Client: The target is a BON domain-containing protein from Methylobacter sp. Its sequence: QKIDQVKDQAEKEIEAAKESVTDKTQTAGEYVDDSVITTQVKAAILNDPLLNASHIEVTTVKGVVTLSGTADSEQSISRAVEVVGSQKHVKAVENNLVVNVLPDKI
The starting nanobody, numbered straight along the chain shown: EVKLVESGGGLVQPGGSLRLSCAASGSTLIPIDMGWYRQTPGKQRDLVADITIGRDTNYGDSVKGRFTISRDNTKNTVYLQMNSLKPEDTAVYYCYGKYKGEPPYWGQGTQVTVSS

Predicted starting complex, target first:
Amino acid sequence: QKIDQVKDQAEKEIEAAKESVTDKTQTAGEYVDDSVITTQVKAAILNDPLLNASHIEVTTVKGVVTLSGTADSEQSISRAVEVVGSQKHVKAVENNLVVNVLPDKI
Amino acid sequence: EVKLVESGGGLVQPGGSLRLSCAASGSTLIPIDMGWYRQTPGKQRDLVADITIGRDTNYGDSVKGRFTISRDNTKNTVYLQMNSLKPEDTAVYYCYGKYKGEPPYWGQGTQVTVSS
Repeated sequence: QKIDQVKDQAEKEIEAAKESVTDKTQTAGEYVDDSVITTQVKAAILNDPLLNASHIEVTTVKGVVTLSGTADSEQSISRAVEVVGSQKHVKAVENNLVVNVLPDKI
Repeated sequence: EVKLVESGGGLVQPGGSLRLSCAASGSTLIPIDMGWYRQTPGKQRDLVADITIGRDTNYGDSVKGRFTISRDNTKNTVYLQMNSLKPEDTAVYYCYGKYKGEPPYWGQGTQVTVSS
């Protein structure tokens, strides 16, 4: 089962990469320090008119960006994930944001 | 560690509609790309649609204008709205998700059957 999955995944990866519109940040083997990614992400948040008033904490570990803190709405959370995940060199986004109106969280 | 769970497949008449869902569960990690491929009996797998975390979309030629992909990044879910279904759309539909620089993750597939 695992061997079949690996073969299938390799073919799908190649096919998907050929058929997708490749973004500029999807470069295999390119690597930058996590502090650079954090700076880029924080700048993007500050420049976004939906996010610049939010209290979003940013942590980056090996290209995975974790967002925590609070946002005004689900729309703001969705926007934060979109903006951060579109930044160059971001491998994945971990969403730990909560909406302010949740009764058991600030 | 993302687990992909497809739903919404089934039997439908020509001209009908179905909505597929694929939820990434077991993790708060959100893939950079998500999408759908399908495999018709006796044929190669075809791209149906994909969507980036920034919501840029791409469609296979045979489904343009009939299918719409979307994603909800707060629920880590991708959707495929399939309208004007044809017998040729009969296939197993596979969801995938991808992190940058890693192989894609695939679901187990969901059967869509359009009976003529």

Consultant: Every structure and binding effect discussed here is computed, not measured, and may be wrong.

Client: The starting design is the first reference. What does I53T do to it?

Consultant: Ile53, in CDR2, packs against the target's Val81, Gly85 and Val93. With Thr53, the nanobody is expected to be a much weaker binder, so the reference stays. The model gives no reliable placement for Thr53. A likely reason is that threonine is smaller and more polar than isoleucine, a poorer match for the two valines.

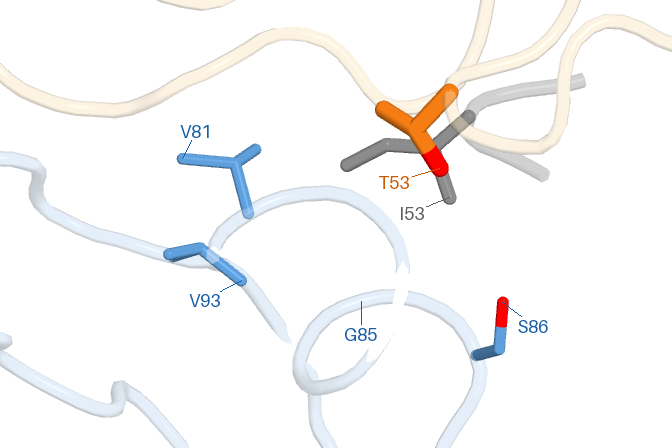
Close-up of I53T, with the old side chain in gray, the new one in orange and the target's Val81, Gly85, Ser86 and Val93 in blue. Each close-up shows one of several predicted models, with close polar atoms joined by dashes; the text follows the consensus of the predictions, so the two can differ.

Client: Next come two CDR3 mutations together, Y99F and G101N. What do the old residues touch?

Consultant: Tyr99 packs on the target's Ala92, while Gly101 has no lasting contact with the target. The pair is predicted to strengthen binding, and both mutations are carried into the new reference. Phe99 now reaches Lys91 as well as Ala92, and the side chain of Asn101 hydrogen-bonds to the backbone of the target's Gly29. The pose shifts too, bringing the binder's Ile32 against Val90 and Lys100 against His89. Phenylalanine's less polar ring may suit Ala92 better, but the step doesn't separate the two mutations.

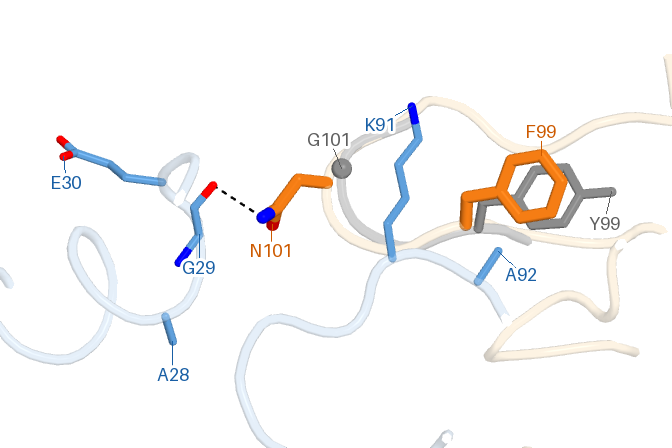
Close-up of Y99F and G101N, with the target's Ala28, Gly29, Glu30, Lys91 and Ala92.

Client: From that reference, what about I30R with N101A?

Consultant: Ile30, in CDR1, packs on the target's Val81 and Val93, and its backbone hydrogen-bonds with the backbone of Val93. Asn101 holds the Gly29 contact just described. The double mutant is expected to be a far weaker binder, and the reference is unchanged. Neither new residue can be placed with confidence. Arginine brings charge and bulk to a spot lined by valines, which may be the trouble, though the loss of Asn101 could contribute.

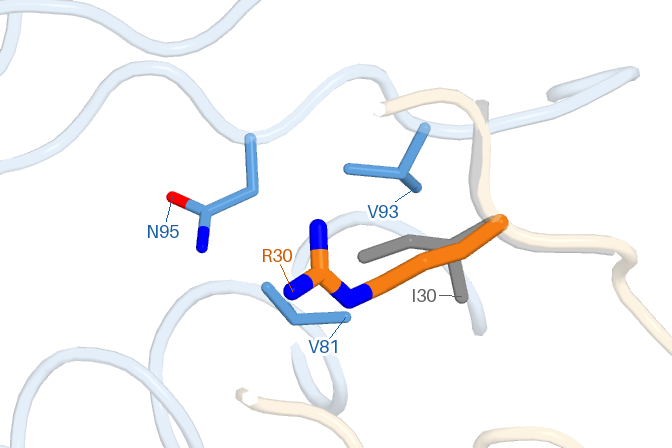
Close-up of I30R laid onto the earlier design's pose, with the target's Val81, Val93 and Asn95.

Client: And L29H, one position earlier in CDR1?

Consultant: Leu29 packs on the target's Glu94. Changing it to histidine is predicted to weaken binding, so Leu29 stays in the reference. His29 actually touches more of the target, adding Val64 and Ala92 to Glu94, and the pose shifts. The contact list therefore doesn't explain the loss; histidine's greater polarity beside Val64 and Ala92 is one possibility.

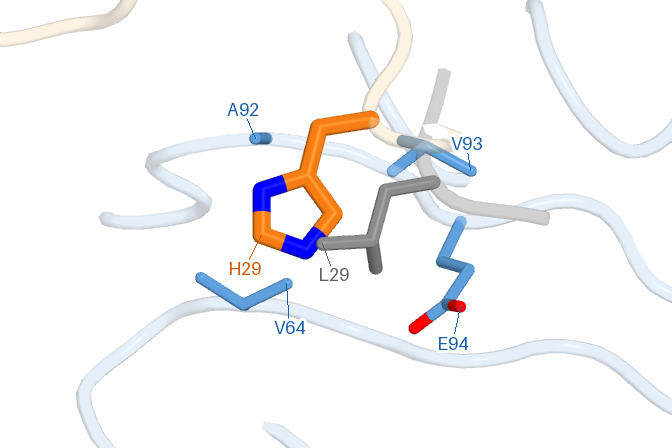
Close-up of L29H, with the target's Val64, Ala92, Val93 and Glu94.

Client: Now I30F and F99Y together.

Consultant: Ile30 sits on Val81 and Val93 with its backbone bond to Val93, and Phe99 packs on Lys91 and Ala92. Together, the mutations are predicted to weaken binding severely, and the reference keeps Ile30 and Phe99. No trustworthy pose emerges for either new side chain. Phenylalanine is nonpolar like isoleucine but larger, so size may be the problem at position 30; the step can't say how much the tyrosine matters.

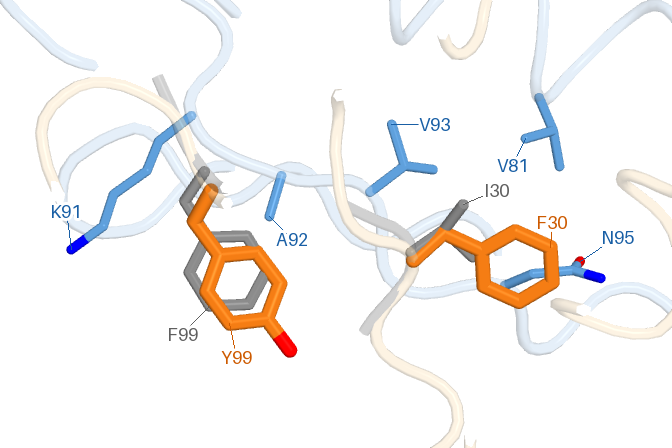
Close-up of I30F and F99Y, with the target's Val81, Lys91, Ala92, Val93 and Asn95.

Client: What happens with K100R in CDR3?

Consultant: Lys100 packs on the target's His89, Val90 and Lys91, and its backbone hydrogen-bonds with that of Lys91. The arginine version is expected to be a stronger binder and becomes the new reference. Arg100 keeps all those contacts through a shift in pose, and its side chain gains a hydrogen bond to the backbone of Val90. Arginine keeps the positive charge while offering more hydrogen-bonding groups, which probably helps.

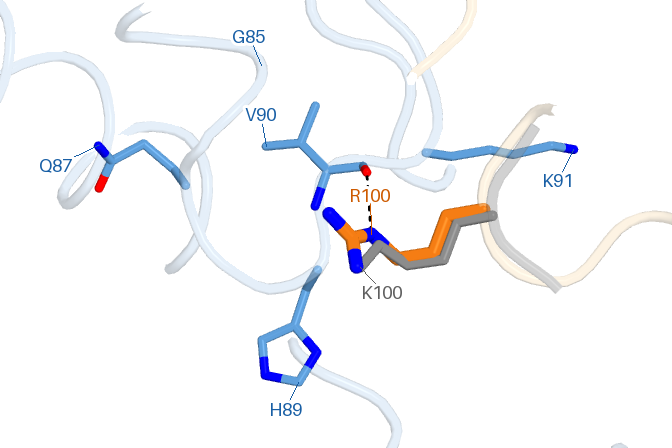
Close-up of K100R, the old binder laid onto the new pose, with the target's Gly85, Gln87, His89, Val90 and Lys91.

Client: Does that position need a polar side chain? Consider R100V.

Consultant: Arg100 makes the contacts we have just listed, including the side-chain bond to Val90's backbone. Valine in its place is predicted to weaken binding greatly, so Arg100 remains. The model can't settle on a position for Val100. Valine is short and uncharged, with no side-chain group to make that hydrogen bond, which fits the result.

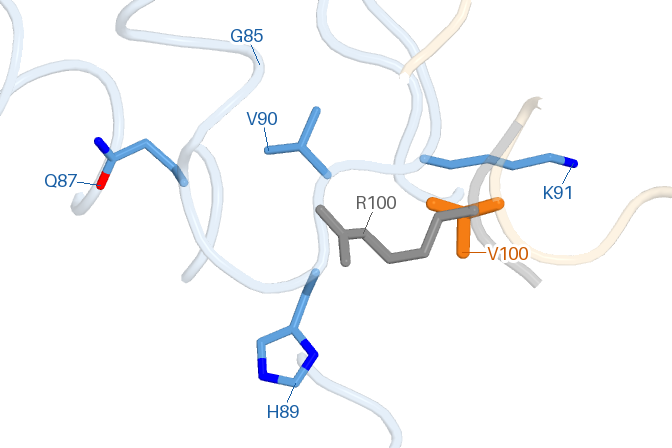
Close-up of R100V laid onto the earlier design's pose, with the target's Gly85, Gln87, His89, Val90 and Lys91.

Client: P103G changes a CDR3 residue further along. Does Pro103 touch the target?

Consultant: Not steadily, and neither does Gly103. Even so, the mutant is expected to be a much weaker binder, and the reference keeps its proline. The pose shifts and the binder's Ile32 loses its packing on Val90. That one lost contact seems too little to explain so large a drop. Glycine is more flexible than proline, so a less settled loop is a possible cause.

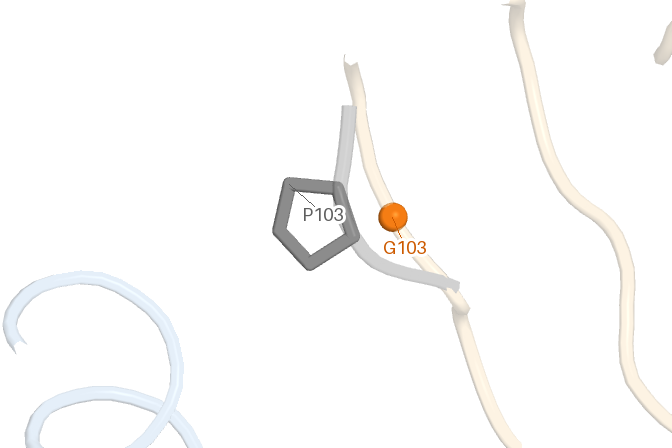
Close-up of P103G, the old binder laid onto the new pose, with no target residue near enough to be drawn.

Client: Back in CDR2, what if Ile53 grows instead of shrinking, as in I53Y?

Consultant: Ile53 still packs on Val81, Gly85 and Val93. Tyr53 is predicted to weaken binding by a wide margin, leaving the reference as it is. Its placement is too uncertain to read contacts from. Tyrosine is much larger than isoleucine and carries a polar hydroxyl, so it may not fit the space isoleucine fills.

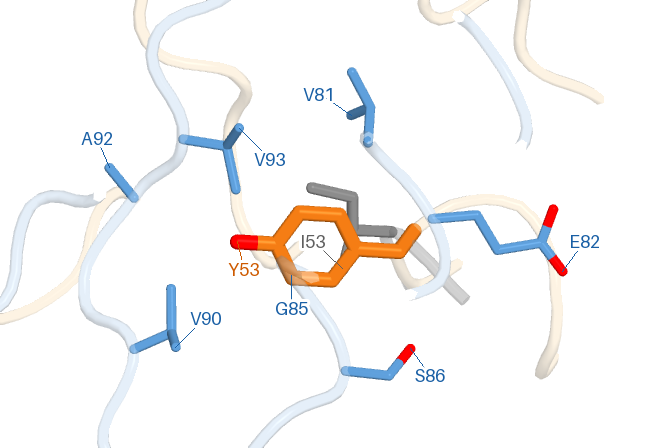
Close-up of I53Y laid onto the earlier design's pose, with the target's Val81, Glu82, Gly85, Ser86, Val90, Ala92 and Val93.

Client: And P104R, beside Pro103?

Consultant: Pro104 has no steady contact with the target. The mutation is predicted to strengthen binding, and Arg104 joins the reference. Yet Arg104 makes no steady contact either, and in the shifted pose Ile32 gives up its packing on Ala92. The contacts don't explain the gain, so the cause stays open.

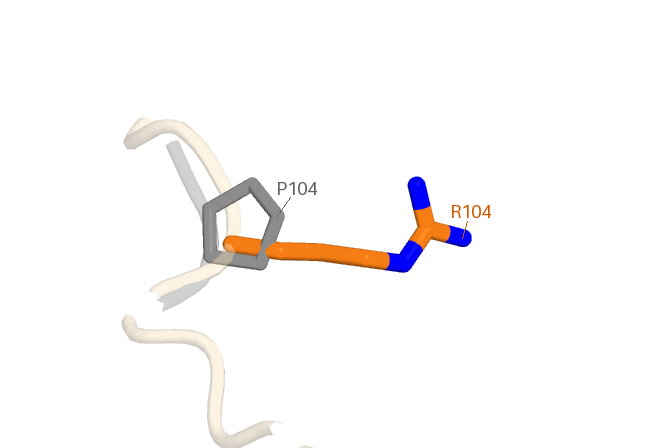
Close-up of P104R, with no target residue near enough to be drawn.

Client: Next, G54E in CDR2 together with E102I in CDR3.

Consultant: Gly54 only grazes the target's Glu82 and Ser86. Glu102 packs on Lys91 and forms a salt bridge with it. The pair is expected to make a far weaker binder, so neither mutation is kept. Both new residues lack a dependable pose. Charge offers a plausible reason on each side: Glu54 would put a negative charge near Glu82, and Ile102 can't pair with Lys91. Which matters more is unknown.

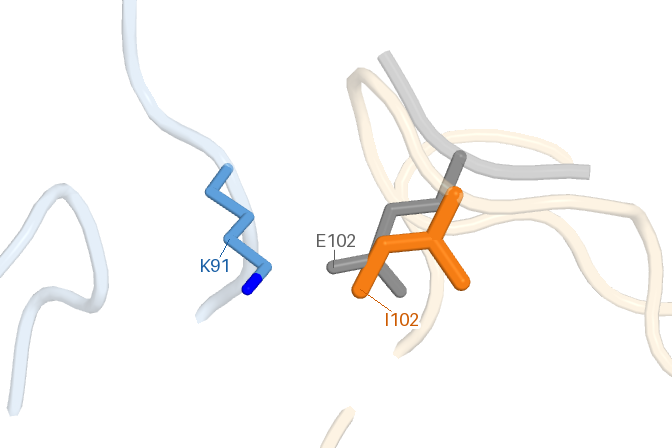
Close-up of E102I laid onto the earlier design's pose, with the target's Lys91.

Client: What does R55L cost, or gain?

Consultant: Arg55, in CDR2, hydrogen-bonds to the target's Ser78 and forms a salt bridge with Glu82. Replacing it with leucine is predicted to leave binding about the same, and the reference stays put. Leu55 merely packs on Glu82. Both polar contacts are gone at little predicted cost, which suggests that they contribute little overall.

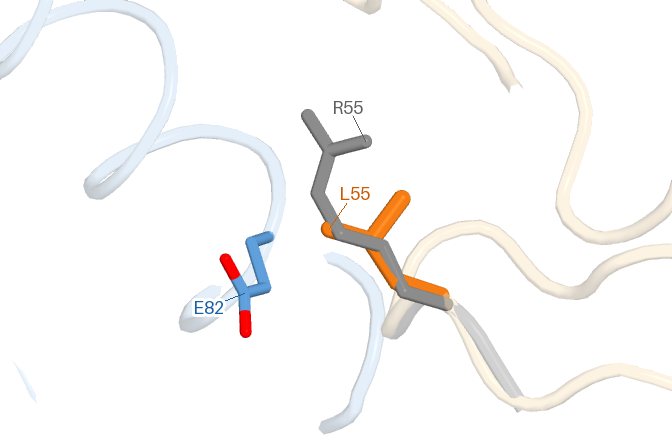
Close-up of R55L, the old binder laid onto the new pose, with the target's Glu82.

Client: Then R55P with R100Y?

Consultant: Arg55 has the Ser78 and Glu82 contacts, and Arg100 those to His89, Val90 and Lys91. The double mutant is predicted to be a much weaker binder, and the reference holds. Pro55 scarcely meets Glu82. Tyr100 packs on Asp23 and Lys91 and keeps the backbone bond to Lys91, but loses His89 and Val90. Tyrosine lacks arginine's charge, a possible factor, though proline's share can't be separated.

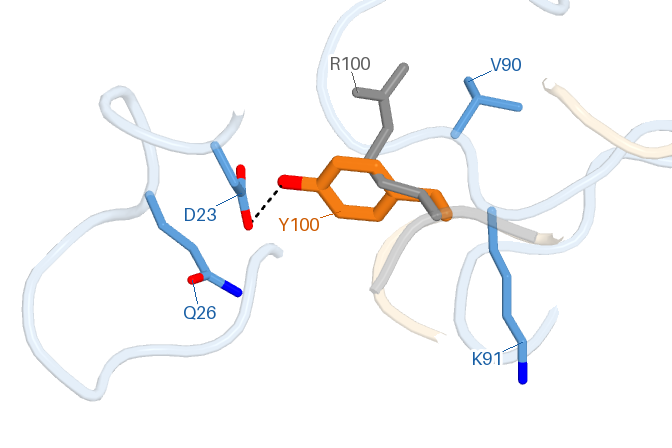
Close-up of R100Y, the old binder laid onto the new pose, with the target's Asp23, Gln26, Val90 and Lys91.

Client: And L29P with R100E?

Consultant: Leu29 packs on Glu94, and Arg100 has the same contacts as before. This pair is expected to bind more weakly than the reference, which doesn't change. Pro29 touches Val64 and Glu94; Glu100 keeps only Lys91, through packing and the backbone bond. The binder's Thr28 also loses its hydrogen bond and packing on Glu94. Reversing the charge at position 100 may hurt, but the proline could be responsible too.

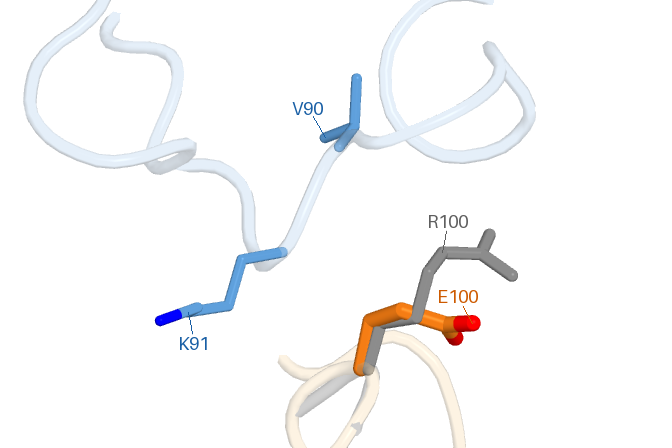
Close-up of R100E, the old binder laid onto the new pose, with the target's Val90 and Lys91.

Client: Leucine is closer to isoleucine. How does I53L fare, paired with K98S in CDR3?

Consultant: Ile53 has its usual three partners, Val81, Gly85 and Val93, while Lys98 has no steady target contact. The combination is predicted to weaken binding strongly, so the reference keeps both residues. Leu53 packs on the same three residues, Ser98 touches nothing steadily, and Ile32 even gains Ala92. The contacts don't account for the loss, and the step can't assign it to either mutation.

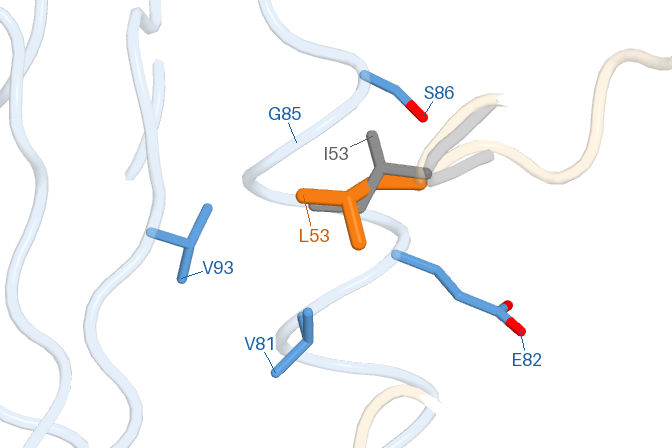
Close-up of I53L, with the target's Val81, Glu82, Gly85, Ser86 and Val93.

Client: I30Y, on its own?

Consultant: Ile30 still packs on Val81 and Val93 and pairs with Val93 through its backbone. Tyr30 is expected to be a weaker binder, and Ile30 stays. The tyrosine keeps those contacts and adds packing and a hydrogen bond to Asn95. However, the pose shifts: Thr28 loses its packing on Glu94 and Thr74 its packing on Ile77, while other contacts appear. Tyrosine's bulk may force that rearrangement, though the tally of contacts alone wouldn't predict a loss.

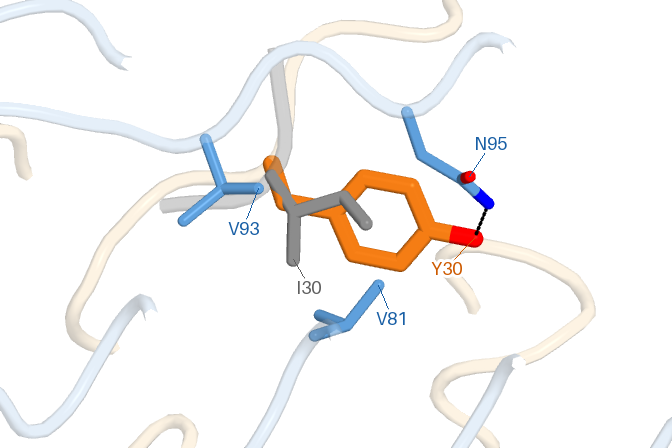
Close-up of I30Y, the old binder laid onto the new pose, with the target's Val81, Val93 and Asn95.

Client: What about a charge at position 99, F99E?

Consultant: Phe99 packs on Lys91 and Ala92. Glutamate there is predicted to weaken binding, and the reference retains Phe99. Glu99 still touches both residues, and Ile32 gains Ala92, but Thr28 loses its packing on Glu94. A charged side chain is probably a poorer partner for Ala92 than an aromatic ring, even with Lys91 nearby.

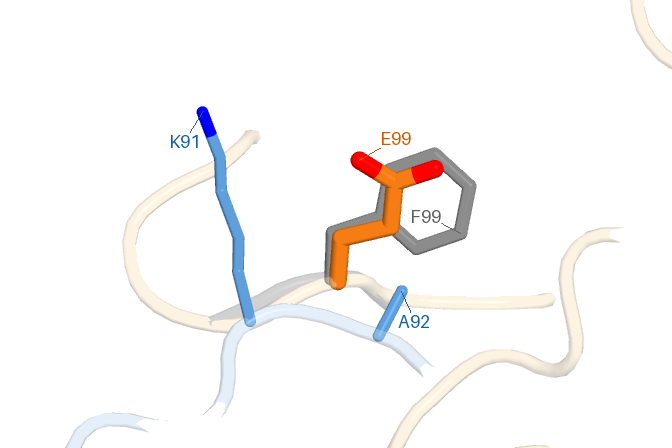
Close-up of F99E, with the target's Lys91 and Ala92.

Client: R100V again, now with Arg104 in the reference?

Consultant: Arg100 still packs on His89, Val90 and Lys91, with its side-chain bond to Val90's backbone and its own backbone bond to Lys91. Valine is again expected to be a much weaker binder, so the reference stands. This time Val100 has a readable pose, touching only Lys91. Ile30 loses Val93, and Ile32 trades Gly85 and Val90 for Ala92. The loss of arginine's polar, charged reach remains the likely reason.

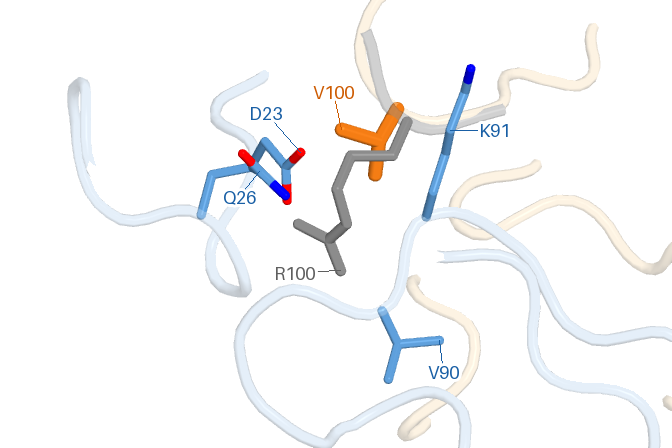
Close-up of R100V, the old binder laid onto the new pose, with the target's Asp23, Gln26, Val90 and Lys91.

Client: Which design is the overall best?

Consultant: It is the reference carrying Y99F, K100R, G101N and P104R, predicted to bind far more strongly than the start: EVKLVESGGGLVQPGGSLRLSCAASGSTLIPIDMGWYRQTPGKQRDLVADITIGRDTNYGDSVKGRFTISRDNTKNTVYLQMNSLKPEDTAVYYCYGKFRNEPRYWGQGTQVTVSS

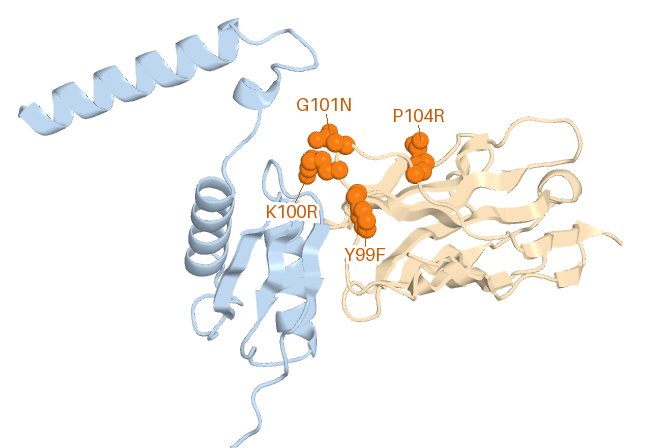
The whole final complex, with the target in pale blue, the binder in pale orange and the side chains that differ from the start as orange spheres.

Client: What does this target want from a binder?

Consultant: The predictions favor a compact, nonpolar side chain at positions 30 and 53, facing the target's Val81 and Val93. Isoleucine serves at both. Threonine or tyrosine at 53, and tyrosine at 30, are predicted to lose binding on their own; arginine and phenylalanine at 30, and leucine at 53, fail only in pairs, so their verdicts are less certain. Leu29 is favored over histidine.

In CDR3, position 100 wants a long, positively charged side chain along His89, Val90 and Lys91, with arginine preferred to lysine and valine best avoided. Position 99 favors an aromatic residue over glutamate; phenylalanine's edge over tyrosine is unproven, since those swaps came with others. Glu102 is worth keeping for its salt bridge with Lys91, though its removal was tested only alongside G54E. Arg55 seems replaceable by leucine.

Keep Pro103 and Arg104 as well: both matter in the predictions without steadily touching the target, so a residue's contacts are not a complete guide to its value.